The target was a Mor transcription activator family protein from Pasteurellaceae, possibly just one domain of it: MGALILADVKKYLPEIVQDIAEIIGLENLENFLKQFGGVVFNFTKGKGYFPILEQTLGTELANKLQAYFSGEKNVYIPRCNVALRVLRNARIKADFDYYTQEQGLSARKTMLQLAPKYQLSDRALWQIIKDTR

The starting binder was a nanobody, numbered here sequentially rather than by an antibody scheme: QVQLVESGGGSVQAGGSLRLSCAASGVTSSLFVMGWFRQAPGKQREFVAAILRSTGSTYYADSVKGRFTITRDNAKNTMYLQMDSLKPEDTAVYYCNASTSLGGGDEDQYWGQGTQVTVSS

The predicted pose of the binder on its target:
């Protein structure tokens, strides 16, 4: 699984996304950015699409995020493509270890699982996995 | 700006199905989400379903999960709500919504005029 911590990805994050990451944690940040990167949030009162945020983060974290941004309008969430790639690559390595070490699959069979999941070629996957140090 | 026109409402027996449509015109690239809300008499308007423009991800209120399906036809700029296994509790005016933002108030949203759905026992 590679032990990524928030400090390892902060250099790829704009300040507003660093603030979000401290509120919701690294585990939730990747999904948040995948769903809402490039989206404008309005944290004024209302009951519009707040349930989407709740279903993404859970009610507790969604409420914390709304409270943090209370009174701000047109909060743009940057896409953070580099940070997303770093997080994706760490997950690919963790999945590879899980399938080969815990599930006992061959590396070739593991690539058959990973390629469609991440929409990457075998070559790209091998390059990510090979780049371990 | 954005105009939304709903269609497909009507009356149906419990257990039946209806398909709502919402055609958008004047749509700009600034829309992030489209969805459905409903309001029963004497109740507050509640979220039903949404689809994100960027990812195609769908979200449903717990009360409709497994029974309702939201889809979007990008070529026609139209959103649909397939409502199956309808219950009397689904009786409401259904509103199509499109928004330039998430998590905000009503001022960033475009609403249709609503279409009545009535489910009899």
């Amino acid at each position: 699984m590679g032990a990524l911590i928030l400090a390892d990805v902060k250099k790829y994050l704009p300040e507003i996304v660093q603030d979000i990451a401290e509120i919701i944690g690294l585990e939730n940040l990747e999904n948040f950015l995948k769903q809402f990167g490039g989206v404008v949030f309005n944290f004024t009162k209302g009951k519009g699409y707040f349930p989407i945020l709740e279903q993404t983060l859970g009610t507790e974290l969604a409420n914390k995020l709304q409270a943090y941004f209370s009174g701000e309008k047109n909060v743009y969430i940057p896409r953070c493509n580099v940070a997303l790639r770093v997080l994706r690559n760490a997950r690919i390595k963790a999945d590879f270890d899980y399938y080969t070490q815990e599930q006992g699959l061959s590396a070739r069979k593991t690539m058959l699982q990973l390629a469609p999941k991440y929409q990457l070629s075998d070559r790209a996957l091998w390059q990510i996995i090979k780049d371990t140090r | 700006q954005v105009q939304l026109v709903e269609s497909g409402g009507g009356s149906v027996q419990a257990g039946g199905s209806l398909r709502l449509s919402c055609a958008a015109s004047g749509v700009t690239s600034s829309l992030f989400v489209m969805g459905w809300f409903r309001q029963a008499p004497g109740k507050q308007r509640e979220f039903v379903a949404a689809i994100l423009r960027s990812t195609g991800s769908t979200y449903y209120a717990d009360s409709v999960k497994g029974r309702f399906t939201i889809t979007r036809d990008n070529a026609k700029n139209t959103m649909y709500l397939q409502m199956d296994s309808l219950k009397p509790e689904d009786t409401a005016v259904y509103y199509c919504n499109a928004s330039t933002s998430l998590g905000g108030g009503d001022e960033d949203q475009y609403w249709g005029q609503g279409t009545q759905v009535t489910v009899s026992s």

The site spanned helical target residues such as Q35, F36, I52 and Q55, a strand running from V39 to N42, and loop residues including Y49. The nanobody met it with all three CDRs and part of its framework. Every structure and binding outcome here was computed, and nothing was measured.

## Round 1: Y59K

Y59, in the binder's CDR2, hydrogen-bonded to the target's Q35 and lay against I52 and Q55. Replacing it with lysine was predicted to be severely damaging. The variant could not be placed reliably on the target, perhaps because a flexible, charged chain is a poor substitute for a ring against I52. The starting design remained the parent sequence.

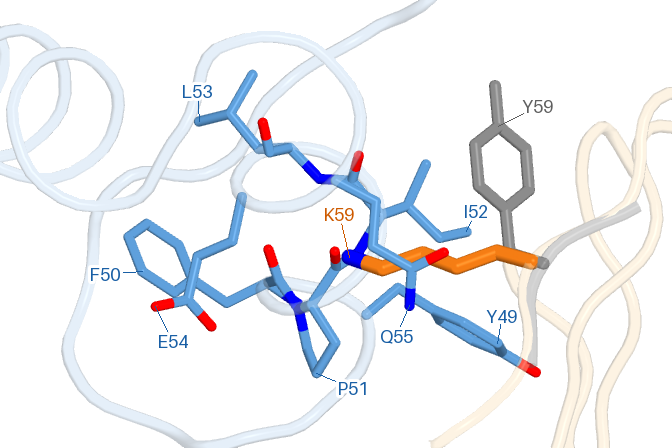
Y59K laid onto the earlier design's pose near target residues Y49 to Q55, with the old side chain in gray, the new one in orange and the target in blue. Here and below, any dashes link polar atoms that lie close in one sampled model; the text counts only contacts that most of the models share.

## Round 2: D108E

D108, in CDR3, formed a hydrogen bond with the target's N42. Lengthening it to glutamate was predicted to be tolerated, with no real gain. The bond survived, suggesting that either acid could reach, and the parent kept D108.

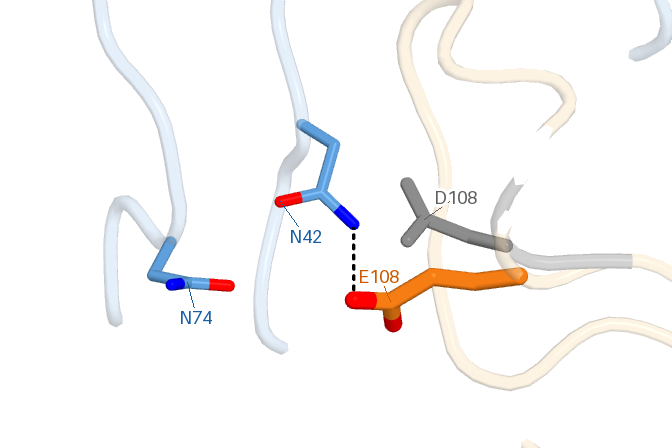
D108E with target residues N42 and N74.

## Round 3: G35S

The backbone of G35, in CDR1, hydrogen-bonded to the target's Y49. With serine here, computed binding went down sharply. No dependable pose emerged, and the substitution was dropped. Even a small side chain may crowd the space that Y49 occupies.

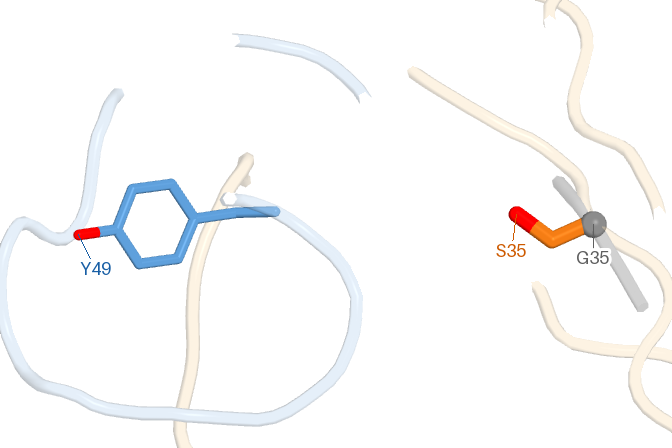
G35S beside the target's Y49.

## Round 4: Y59S

Serine was next to replace the binder's Y59, which touched Q35, I52 and Q55 on the target. The predicted effect was strongly negative, and the binder's position became uncertain. Serine has a hydroxyl too, but is probably too short to reach Q35 or cover I52. Tyrosine stayed.

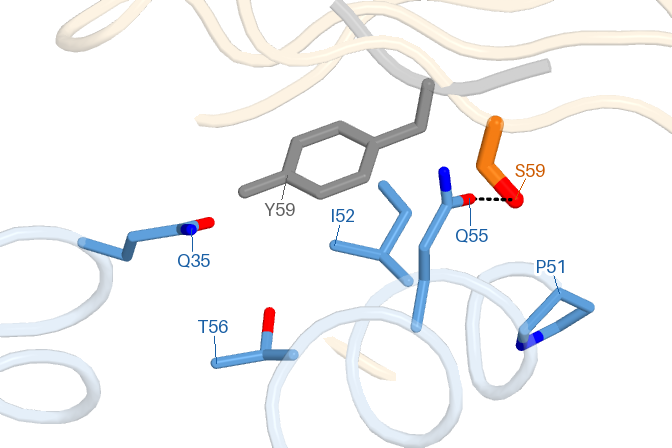
Y59S with target residues Q35, P51, I52, Q55 and T56.

## Round 5: N97Y

N97, at the base of CDR3, rested against the target's Y49 and hydrogen-bonded to it, including through the backbone. Tyrosine was computed to be highly unfavorable and was discarded. There was no trustworthy complex to inspect, but a bulky ring would plausibly disrupt this close polar fit.

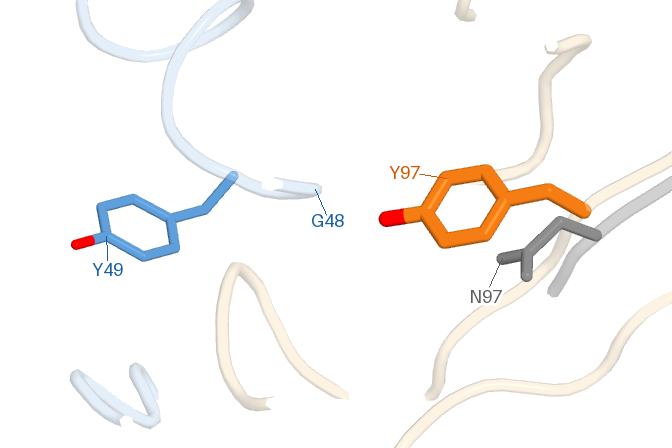
N97Y with target residues G48 and Y49.

## Round 6: L102F

The side chain of L102, in CDR3, nestled among the target's F36, V39, F41 and Y49, while its backbone paired with that of V40 and N42. Phenylalanine was predicted to be advantageous, and L102F entered the parent sequence.

The ring kept the backbone pairing and the contacts with F36, F41 and Y49, gave up V39, and reached F50 and L53. The binder's S99 lost touch with target Y49. A larger, flat side chain likely filled this aromatic-rich pocket more completely.

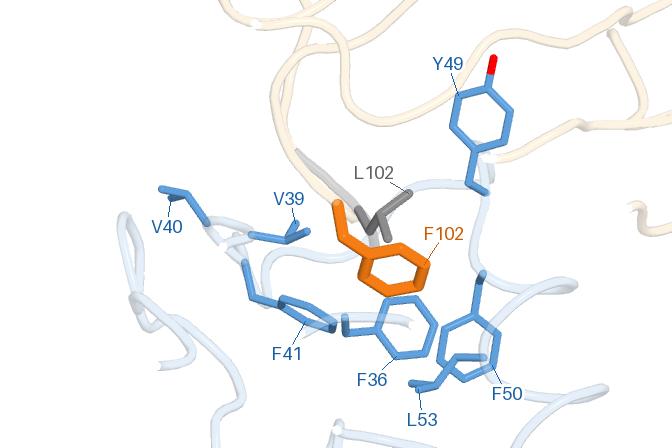
L102F among target residues F36, V39, V40, F41, Y49, F50 and L53.

## Round 7: S101W

Next door in CDR3, S101 touched the target's V40 and hydrogen-bonded to N42. Tryptophan sent computed binding far down, so serine was retained.

The indole lay along target residues V40, F41 and N42, but the hydrogen bond was gone. The binder's F102 traded target F50 for I52, and its E107 gained a salt bridge to target K73. The added contacts apparently could not make up for a lost bond and a shifted neighbor.

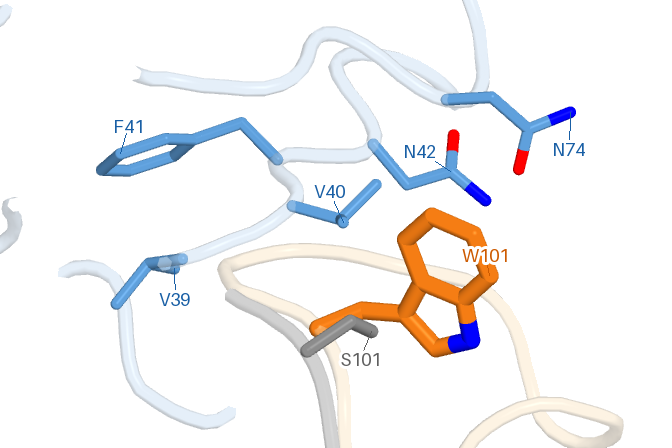
W101 from the S101W substitution, with target residues V39 to N42 and N74.

## Round 8: Y59L

Leucine took the place of the binder's Y59, removing the ring that lay on target I52 and Q55 and the hydroxyl available to Q35. This was predicted to be very damaging and was not kept. The modelled complex was unreliable, which suggests that hydrophobicity alone was not enough here.

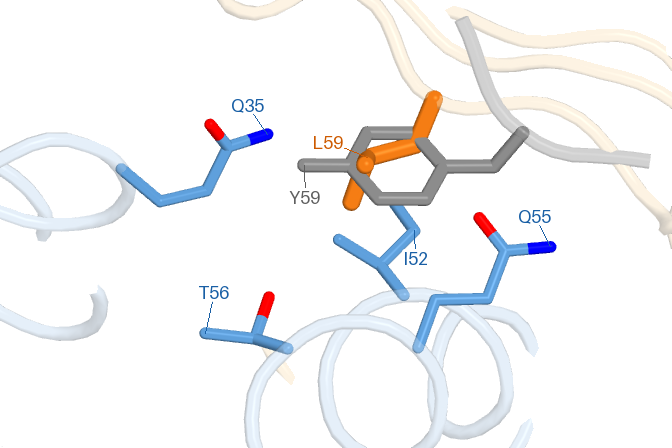
Y59L with target residues Q35, I52, Q55 and T56.

## Round 9: L52V

L52, in CDR2, leaned on the target's Q35. Shortening it to valine had a large negative predicted effect. Valine lost Q35 and only grazed the target's V39, while the binder's F102 again swapped target F50 for I52. Leucine's reach probably helped seat the binder, and it stayed in the parent.

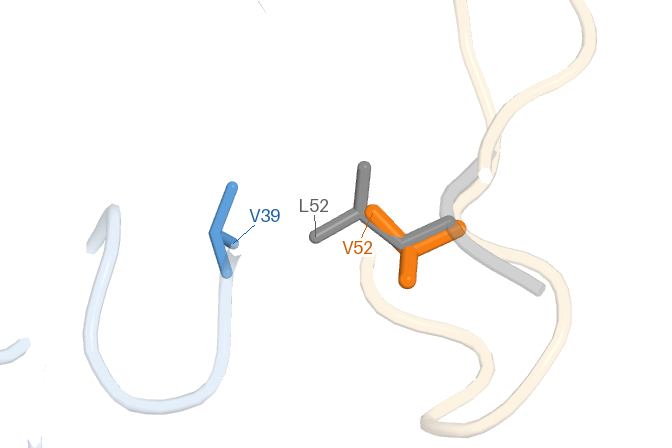
L52V near the target's V39, with the old binder laid onto the new pose.

## Round 10: S54R

S54, also in CDR2, had no lasting contact with the target. With arginine, computed binding went up, and S54R joined L102F in the parent sequence.

R54 hydrogen-bonded to the target backbone at K34 and G37 and lay against R79. Backbone carbonyls near a helix end are good partners for arginine, and these bonds presumably outweighed any repulsion from the positive charge of R79.

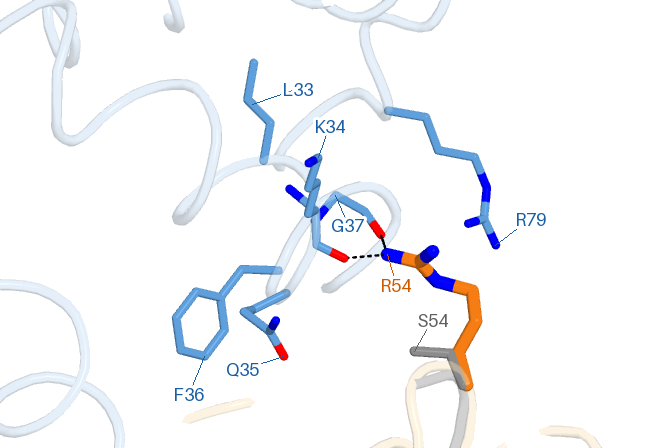
S54R with target residues L33 to G37 and R79.

## Round 11: D108N

In the current parent, the binder's D108 only brushed the target's N42. Swapping it for asparagine was computed to be neutral. The contact stayed marginal, so the charge seemed to matter little, and the parent was unchanged.

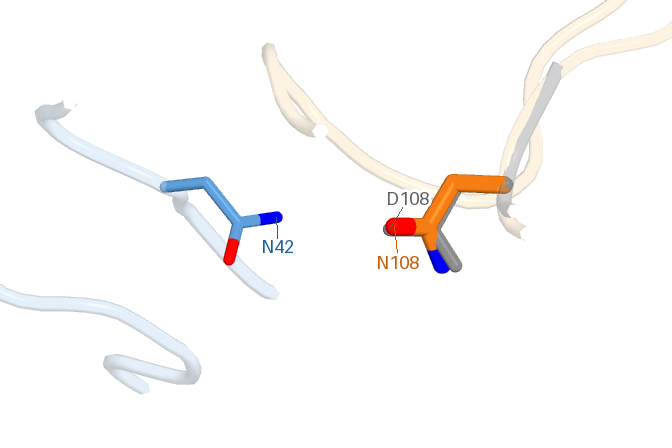
D108N beside the target's N42.

## Round 12: F102Y

The binder's F102 sat among target residues F36, F41, Y49, F50 and L53, with backbone bonds to V40 and N42. Adding a hydroxyl was predicted to be tolerated. Tyrosine preserved the backbone pairing and most of the pocket contacts, exchanging F36 for I52. The pocket seemed to accept either ring, and phenylalanine was carried forward.

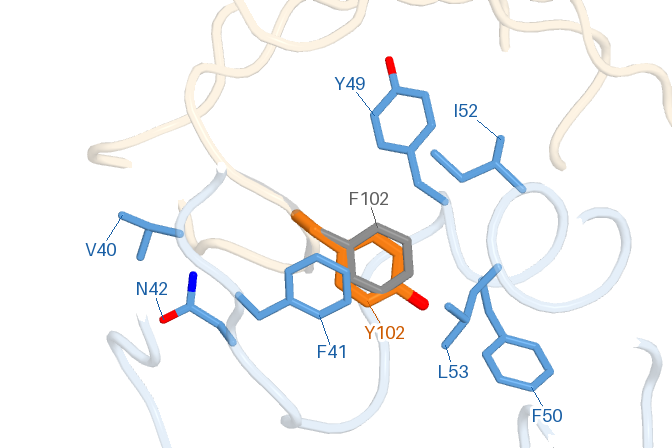
F102Y among target residues V40, F41, N42, Y49, F50, I52 and L53.

## Round 13: F32G

F32, in CDR1, covered the target's F36 and V39. Glycine was computed to be strongly unfavorable and was set aside.

G32 made no persistent contact. The binder's T55 also lost its hydrogen bond to target Q35, and F102 lost target F50, although E107 gained a salt bridge to target K73. Removing the ring likely uncovered a hydrophobic patch and loosened the surrounding fit.

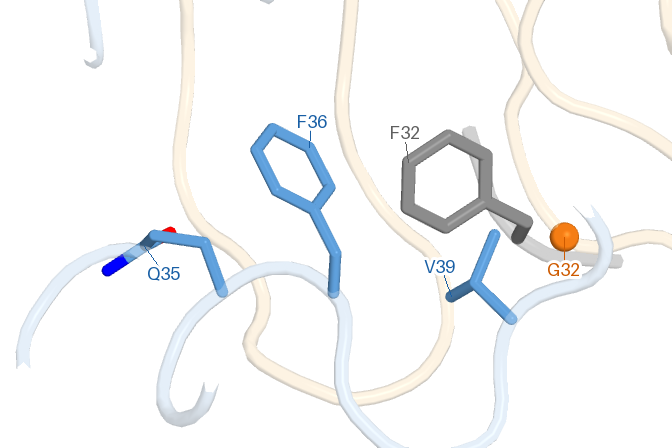
F32G with target residues Q35, F36 and V39.

## Round 14: Y59H

Histidine offered a smaller polar ring in place of the binder's Y59, the partner of target Q35, I52 and Q55. The predicted effect was negative, though milder than in the earlier rounds at this position, and tyrosine remained.

H59 still touched I52 and hydrogen-bonded to Q55, but both it and the binder's T55 lost Q35. Taken together, the variants suggest that this spot needs a ring and also the reach of tyrosine's hydroxyl.

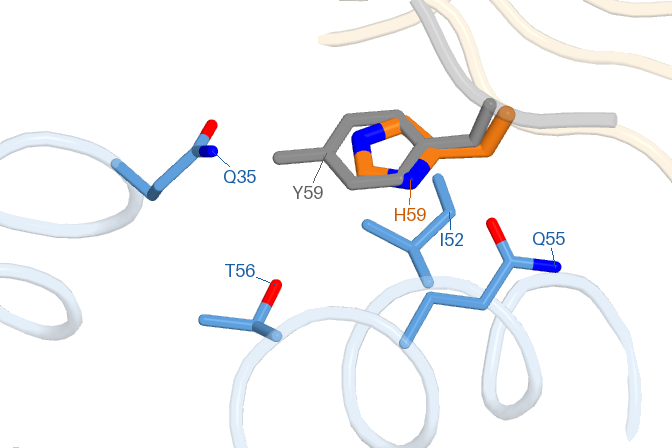
Y59H with target residues Q35, I52, Q55 and T56.

## Round 15: A98M

A98, in CDR3, had only a glancing contact with the target's Y49. Methionine left computed binding about where it was and was not adopted. It was just as peripheral, probably pointing away from the interface, though the binder's F47 picked up a contact with target I52.

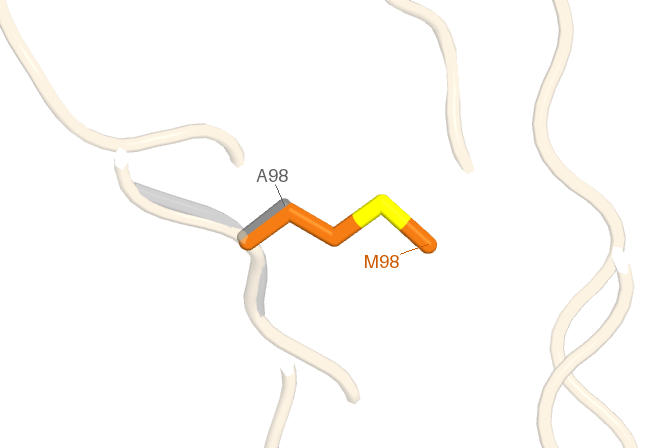
A98M, with no target residue close enough to be drawn.

## Round 16: G103L

G103, in CDR3, skimmed the target's N42 and T44. Leucine was predicted to be damaging, and the parent kept glycine. L103 reached target F50, but the binder's F102 lost that same contact, and its T55 no longer rested against target Q35. The leucine may have competed with its neighbor or restricted a turn that suited glycine.

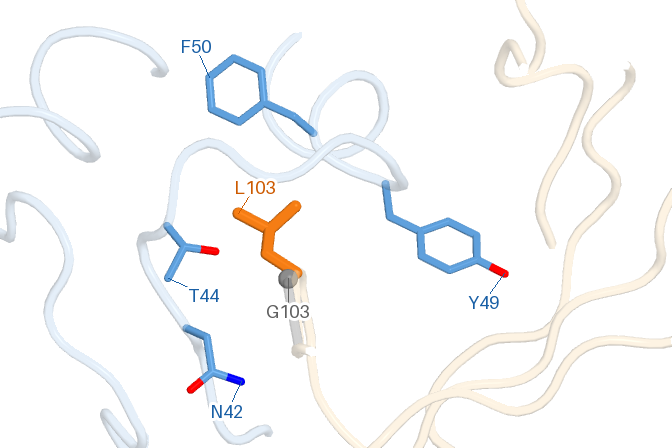
G103L with target residues N42, T44, Y49 and F50.

## What this target wants

The best design carried S54R + L102F. It had a confidently modelled interface and was predicted to bind far better than the starting nanobody.

Its sequence was: QVQLVESGGGSVQAGGSLRLSCAASGVTSSLFVMGWFRQAPGKQREFVAAILRRTGSTYYADSVKGRFTITRDNAKNTMYLQMDSLKPEDTAVYYCNASTSFGGGDEDQYWGQGTQVTVSS

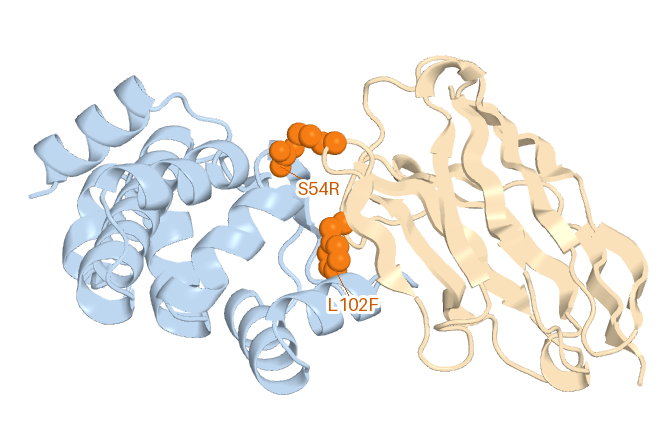
The whole final complex, with the target in pale blue, the binder in pale orange and the side chains of R54 and F102 as orange spheres.

The predictions favor an aromatic ring, phenylalanine or tyrosine, at binder position 102, filling the pocket lined by the target's F41, Y49, F50 and L53 while the backbone pairs with V40 and N42. Its neighbors did best small, with serine at 101 bonding to target N42 and glycine at 103. Around the target's Y49, they favor keeping the binder's G35 and N97, and in CDR1 they favor F32 over target F36 and V39.

In CDR2, they favor L52 and Y59 against the target's Q35, plus arginine at 54 to reach the target backbone at K34 and G37. Binder positions 98 and 108 were indifferent to the substitutions tried. The changes to avoid are added bulk at binder positions 35, 97, 101 and 103, smaller side chains at 32 and 52, and giving up the tyrosine at 59.